# Substitutions in a minibinder against an OmpR family regulator

Target, a DNA-binding OmpR family response regulator from Sphaerotilus (possibly a single domain): MGSNQPHLLLVDDDIAAIQVLGRILAHYPEQHFATSGDEALEQARARRPDIILLDADMPGMSGFDLCRLFKRDPALMDVPVIFTTAHPSVAFQVSAFDSGAADFVAKPVAPDHLRSRVRAHLQDTWNPSGQADAAE

Starting minibinder, 68 residues: PPLSSEDLFLFLLFFLLLAEILFDDYIREENDDDDDGDESDEDIEEARKNWKNFNKRLFAHMMKKAAQ

Predicted complex (target, then binder):
């Protein structure tokens, strides 16, 4: 029974895209989602996620601007952000790094690749012994 | 006109049925390439439970947005 699980926040304006990510990451029981930048900020501030998957292609608020807002918030600045993008050009990669993102994943999302990237960043930043309980 | 509670219940049932079908197809595709199926039945059922709960929340979010 998994009583201490990482909290994933999935940010994409497209419900179908959120569902694809949720299915790939179904082994993580604590998945939450937002369909706009404002909703993502509200949810992340209400409950700090351990990792954020952020669609770079959302209309309205730029994903890079949203990532900068996360990184300016002292409660969220250490949360790894992984972009998803249909167009991972060199210019995109420079902008992603400049905004403070930890990684990116190209669309269409390869399931094993996404799971590997999520696991790697959780291993670097999430400590279940330090967050959940000391009972090992 | 606003949907009745019976209509919402039916939509939820169809949404969850479709989500379950997508999960079963996804698991079948992961296992069809002569892999020995190293993921345990318990792990698959835990993921299925998580998937069902995820889609219930997603449905609720979609209905809340539609009511706005």
């Amino acid at each position: 029974m998994g009583s201490n699980q990482p909290h994933l926040l999935l940010v994409d304006d497209d419900i179908a895209a959120i569902q694809v990510l949720g299915r790939i990451l179904a082994h993580y029981p604590e998945q939450h989602f937002a369909t706009s930048g404002d909703e993502a900020l509200e949810q992340a501030r209400a409950r700090r996620p351990d990792i954020i998957l952020l669609d770079a292609d959302m209309p309205g608020m730029s994903g890079f601007d949203l990532c900068r807002l996360f990184k300016r918030d002292p409660a969220l600045m250490d949360v790894p952000v992984i972009f998803t993008t249909a167009h991972p050009s060199v210019a995109f990669q420079v902008s992603a790094f400049d905004s403070g993102a930890a990684d990116f994943v190209a669309k269409p999302v390869a399931p094993d690749h996404l799971r590997s990237r999520v696991r790697a960043h959780l291993q670097d930043t999430w400590n279940p012994s330090g967050q959940a309980d000391a009972a090992e | 006109p606003p949907l009745s509670s019976e209509d919402l219940f039916l939509f939820l049932l169809f949404f969850l049925l479709l989500a379950e079908i997508l999960f079963d197809d996804y698991i079948r595709e992961e296992n069809d390439d002569d892999d020995d199926g190293d993921e345990s039945d318990e792990d698959i059922e835990e993921a299925r439970k998580n998937w069902k709960n995820f889609n219930k929340r997603l449905f609720a979010h979609m209905m809340k947005k539609a009511a706005q």

The site spanned the target's helical face from Ile15 to Ile24, the loop from Ala26 to Pro29, and the strand bearing Gln31 and Phe33. The binder's second helix lay across this surface, while its first helix reached toward the target's Arg23 and Arg115.

All structures and outcomes here were computed, and none was measured. Each round made one substitution in the incumbent, the best design up to that point.

## Round 1: E39A

The E39A form was predicted to grip the target about as tightly as the incumbent, the starting design. Glu39, in a binder loop, had hydrogen-bonded to the target's His27, whereas alanine made no steady contact. The bond apparently added little, as is common where water competes for polar groups. Glu39 was kept.

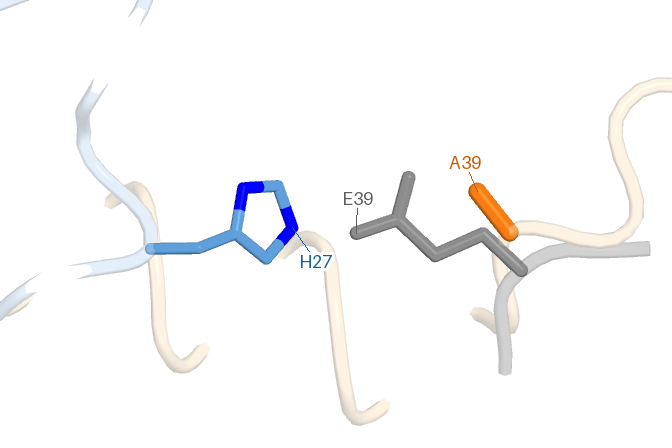
E39A near the target's His27, with the old side chain in gray, the new one in orange and target residues in blue. Throughout, dashed lines are the polar contacts of just the one model drawn; a bond that most other predictions lack is treated as absent in the text.

## Round 2: N50Q

With N50Q, predicted binding fell sharply. Asn50, on the binder's second helix, had hydrogen-bonded to the backbone of the target's Ala26 and rested against Pro29. The glutamine variant could not be placed with confidence. Glutamine offers the same amide one carbon farther out, which suggested that reach mattered against this loop. Asn50 stayed.

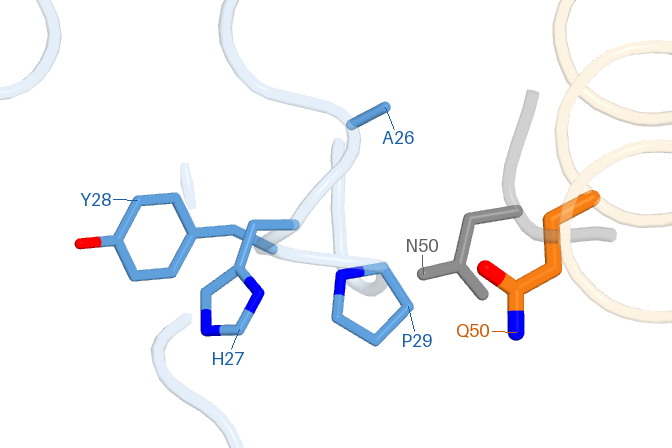
N50Q beside the target's Ala26, His27, Tyr28 and Pro29.

## Round 3: F54L

F54L improved computed binding. Phe54, on the binder's second helix, had touched the target's Leu10, Ile18, Gly22, Gln31 and Phe33. Leucine kept Gly22 and Phe33, and the binder's Leu58 gained a contact with Ile18. The smaller hydrophobic side chain may have let the helix settle more comfortably, despite touching less itself. This variant became the incumbent.

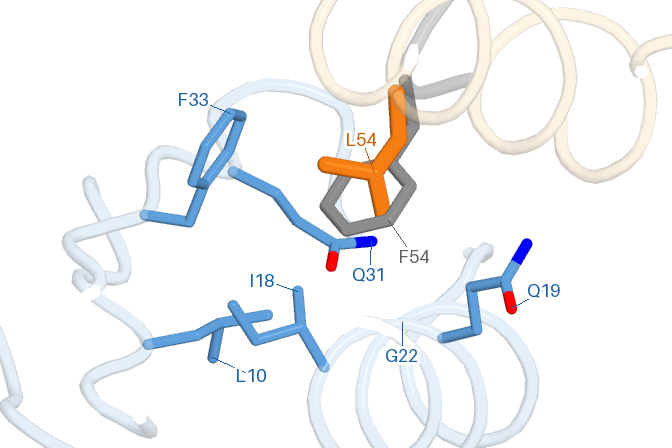
F54L among the target's Leu10, Ile18, Gln19, Gly22, Gln31 and Phe33.

## Round 4: E39N

The E39N variant was compared with the new incumbent, and its predicted binding was about equivalent. Like alanine, asparagine lost the binder loop's hydrogen bond to the target's His27 and found no lasting partner. Neither that bond nor the negative charge seemed necessary. The substitution was not kept.

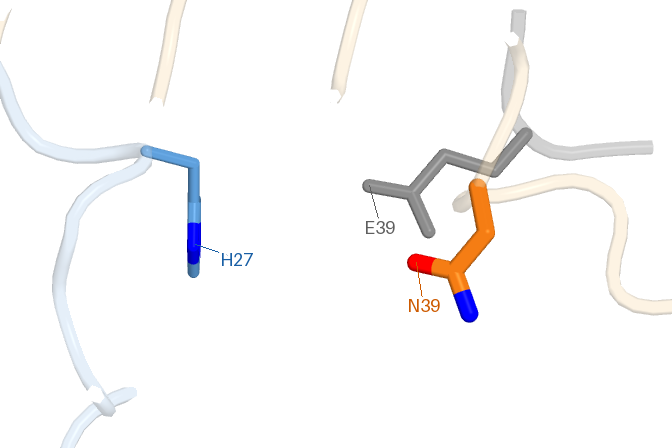
E39N near the target's His27.

## Round 5: R57D

Had R57D been adopted, the target would have been held about equally tightly, according to the prediction. Arg57, on the binder's second helix, had hydrogen-bonded to the backbone of the target's Gln31 and lain against Phe33. Aspartate retained only the Phe33 contact. Tolerance of a charge reversal suggested that this position depended little on electrostatics. Arg57 remained.

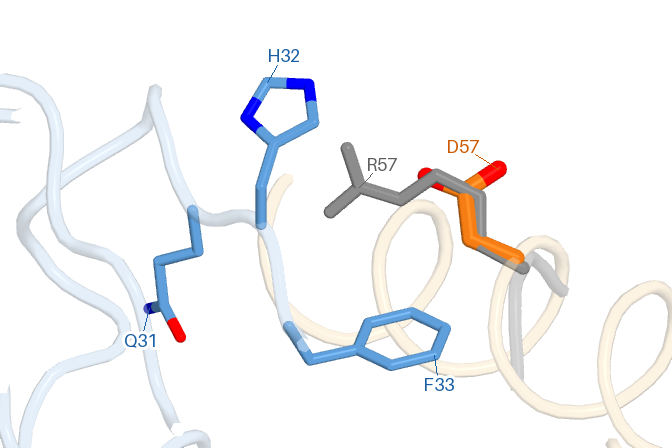
R57D beside the target's Gln31, His32 and Phe33.

## Round 6: Y26F

Y26F, set against the incumbent, came out better in predicted binding. Tyr26, on the binder's first helix, had nestled against the target's Arg23, Ile24 and Pro111 and hydrogen-bonded to Arg115. Phenylalanine preserved the packing but lacked the hydroxyl for that bond. Possibly the bond had not repaid the cost of stripping water from the hydroxyl. Y26F joined F54L in the incumbent.

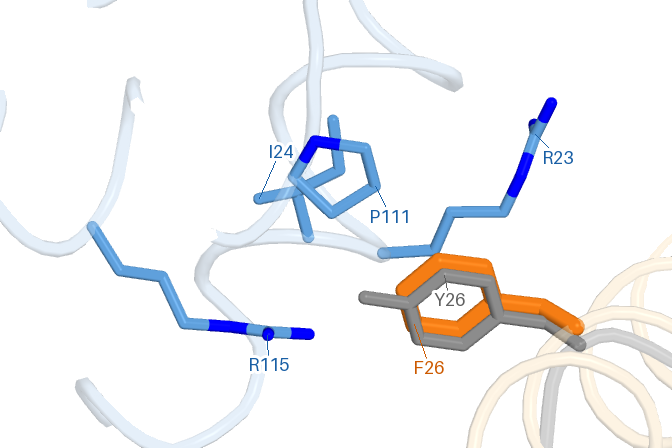
Y26F among the target's Arg23, Ile24, Pro111 and Arg115.

## Round 7: L22D

The L22D form gripped the target about as tightly as the incumbent in the model. Leu22, on the binder's first helix, had only grazed the target's Arg23, and aspartate did the same. A carboxylate can pair with arginine, but no salt bridge appeared, so proximity to an opposite charge was apparently not enough. Leu22 was retained.

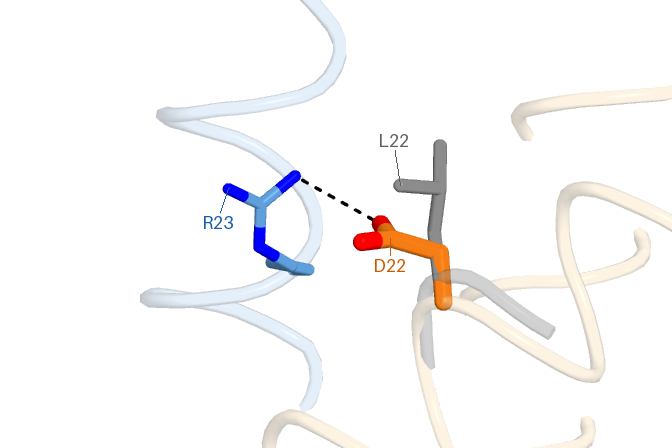
L22D near the target's Arg23.

## Round 8: L54F

With L54F, the binder was expected to bind less avidly. In the incumbent, Leu54 touched the target's Gly22, Gln31 and Phe33, and the restored ring added Leu10 and Ile18. However, the binder's Leu58 traded Ile18 for Gln19, and its His61 lost a hydrogen bond to the target's Thr35.

This agreed with round 3, now with Phe26 present: the ring seemed to gain contacts at its neighbors' expense. Leu54 stayed.

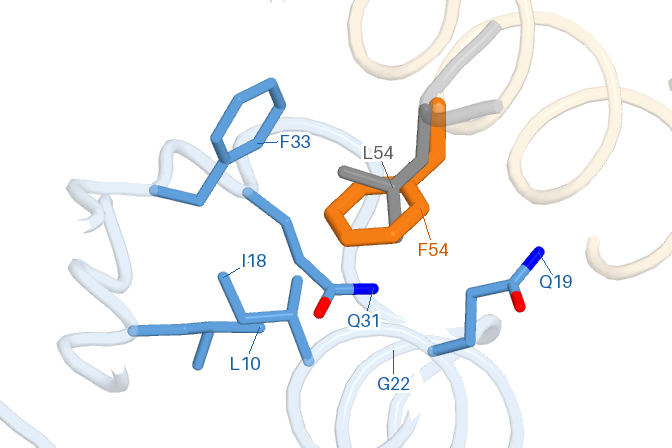
L54F among the target's Leu10, Ile18, Gln19, Gly22, Gln31 and Phe33.

## Round 9: A47I

A47I severely impaired computed binding. Ala47, on the binder's second helix, had sat against the target's Ala26 and His27, and isoleucine touched the same residues, so the contacts did not explain the loss. A bulky side chain branched close to the backbone may have crowded a gap suited to a methyl group. Ala47 was kept.

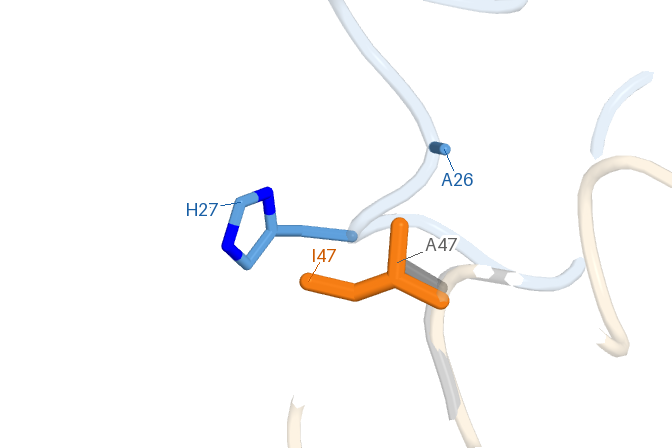
A47I against the target's Ala26 and His27.

## Round 10: F15L

The F15L variant was judged far worse than the incumbent in predicted binding. Phe15, on the binder's first helix, had merely brushed the target's Gln19, yet the leucine variant had no reliable placement on the target. So slight a contact could not account for this. The ring may instead have supported the binder's own fold. Phe15 remained.

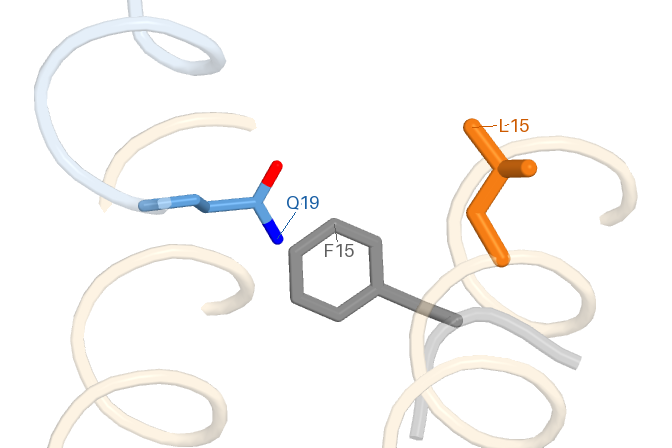
F15L near the target's Gln19.

## Round 11: P2K

Adopting P2K would have left the predicted hold on the target about the same. Pro2 lay in the binder's N-terminal loop, and neither it nor lysine made lasting contact with the target. Added flexibility and positive charge probably mattered little so far from the site. The incumbent stood.

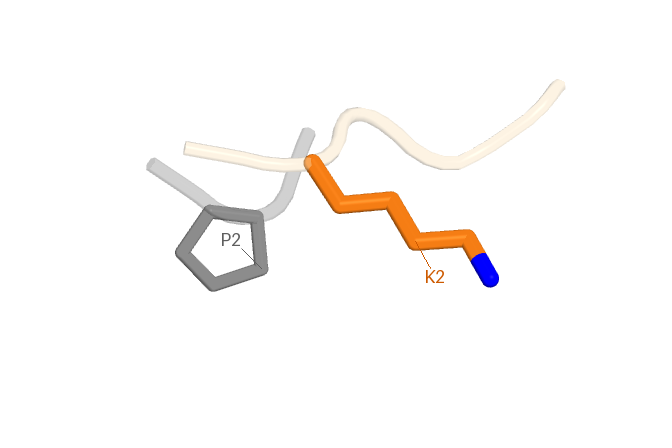
P2K, with no target residue close enough to be drawn.

## Round 12: E30Q

E30Q versus the incumbent was roughly a tie in computed binding. Glu30, on the binder's first helix, had formed a salt bridge with the target's Arg115 while sitting near the like-charged Asp112. Neutral glutamine hydrogen-bonded to Arg115 instead. The weaker attraction and the relief from repulsion may have canceled out. Glu30 was retained.

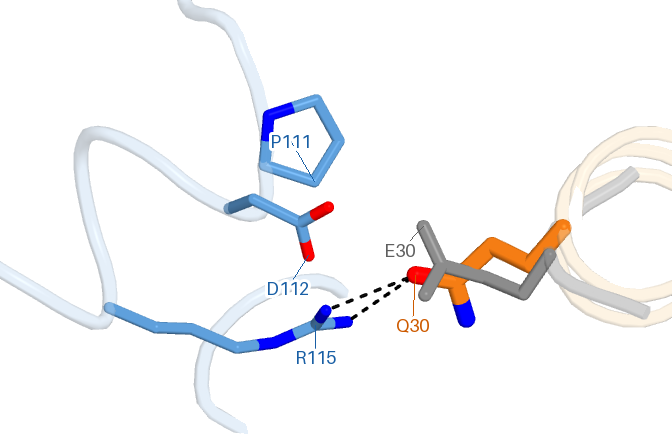
E30Q beside the target's Pro111, Asp112 and Arg115.

## Round 13: L54R

The L54R form was predicted to grip the target far less tightly. The binder's Leu54 had fitted against the target's Gly22, Gln31 and Phe33, but arginine left the binding arrangement uncertain. A long, charged side chain probably suited this largely nonpolar hollow poorly. Together with the phenylalanine results, this pointed to a preference for a hydrophobic residue of moderate size. Leu54 stayed.

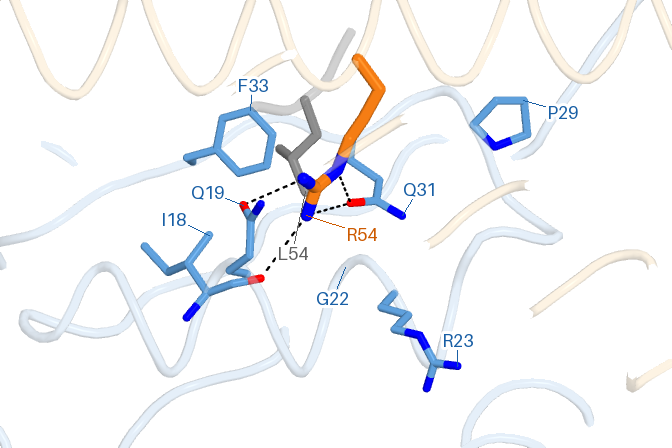
L54R among the target's Ile18, Gln19, Gly22, Arg23, Pro29, Gln31 and Phe33.

## Round 14: W51I

With W51I, the binder was expected to bind much less avidly. Trp51, on its second helix, had covered the target's Gln19, Gly22 and Arg23, while the isoleucine variant yielded no trustworthy complex. Glycine leaves a shallow opening on a helix surface, which a broad, flat indole could plausibly cover better than a short, branched chain. Trp51 was kept.

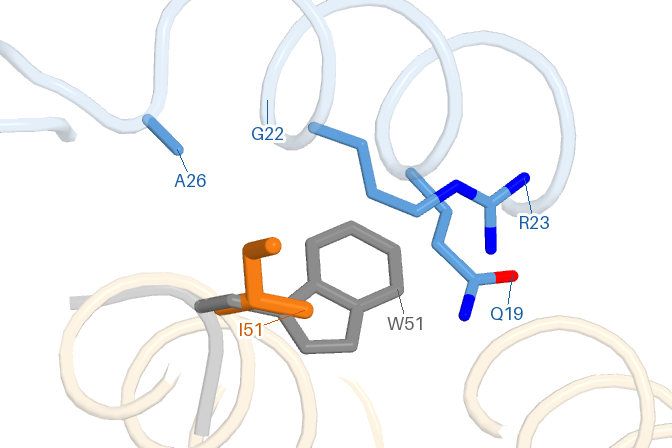
W51I beside the target's Gln19, Gly22, Arg23 and Ala26.

## Round 15: N55D

N55D greatly weakened modeled binding. Asn55, on the binder's second helix, had hydrogen-bonded to the target's Gln19, and the aspartate variant could not be positioned with any certainty. Aspartate has nearly the same shape, but its side chain is charged and cannot donate a hydrogen bond. Either difference might have been costly here. Asn55 remained.

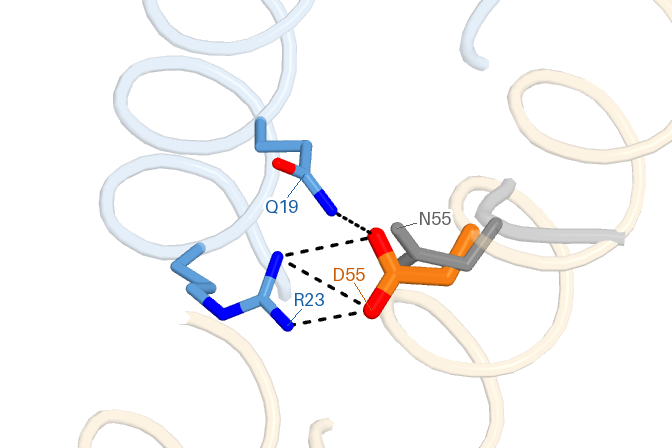
N55D near the target's Gln19 and Arg23.

## Round 16: L58K

The L58K variant was rated far below the incumbent in predicted binding. Leu58, on the binder's second helix, had filled a hydrophobic patch formed by the target's Ile15, Ile18 and Phe33. No dependable binding geometry emerged with lysine, probably because burying its charge among nonpolar groups was unfavorable. Leu58 was retained.

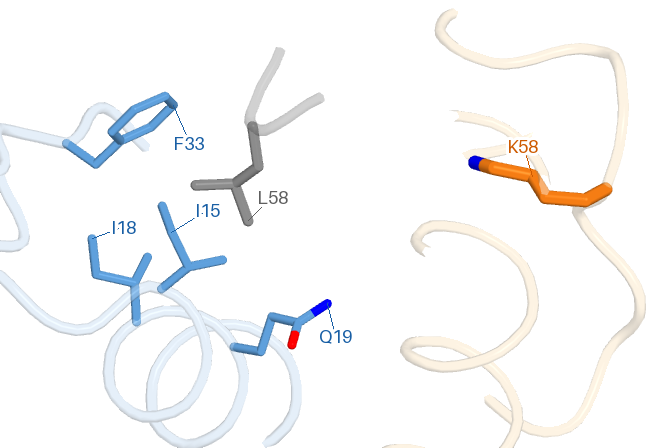
L58K, with the variant laid onto the earlier design's pose, beside the target's Ile15, Ile18, Gln19 and Phe33.

## The design with F54L and Y26F

The best design overall was the incumbent from round 6, carrying F54L and Y26F. Its interface was modeled with confidence, and its predicted binding was far better than that of the start.

Final sequence: PPLSSEDLFLFLLFFLLLAEILFDDFIREENDDDDDGDESDEDIEEARKNWKNLNKRLFAHMMKKAAQ

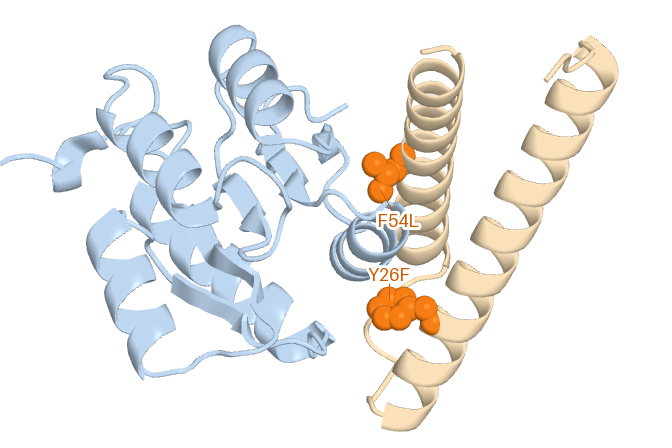
The whole final complex, with the target in pale blue, the binder in pale orange and the side chains that differ from the start as orange spheres.

## What the predictions favored against this target

The binder's second helix carried most of the modeled interface. The predictions favored broad, aromatic Trp51 over the target's Gly22, medium-sized Leu54 between Gly22 and Phe33, and hydrophobic Leu58 against Ile15, Ile18 and Phe33. They also favored small Ala47 against the target's loop, and short, neutral amides at binder positions 50 and 55, bonding to the Ala26 backbone and to Gln19, respectively. The binder's His61 and Met62 extended the interface but were never varied.

On the first helix, the predictions preferred phenylalanine to tyrosine at position 26, against the target's Arg23, Ile24 and Pro111. They also preferred Phe15 to leucine, for reasons its contacts left unclear. Binder positions 2, 22, 30, 39 and 57 tolerated the substitutions tried, even where a hydrogen bond or salt bridge was lost.

The changes to avoid, on these predictions, were positive charge at binder positions 54 and 58, negative charge at 55, extra bulk at 47 and 54, a longer amide at 50, and loss of the aromatic rings at 15 and 51.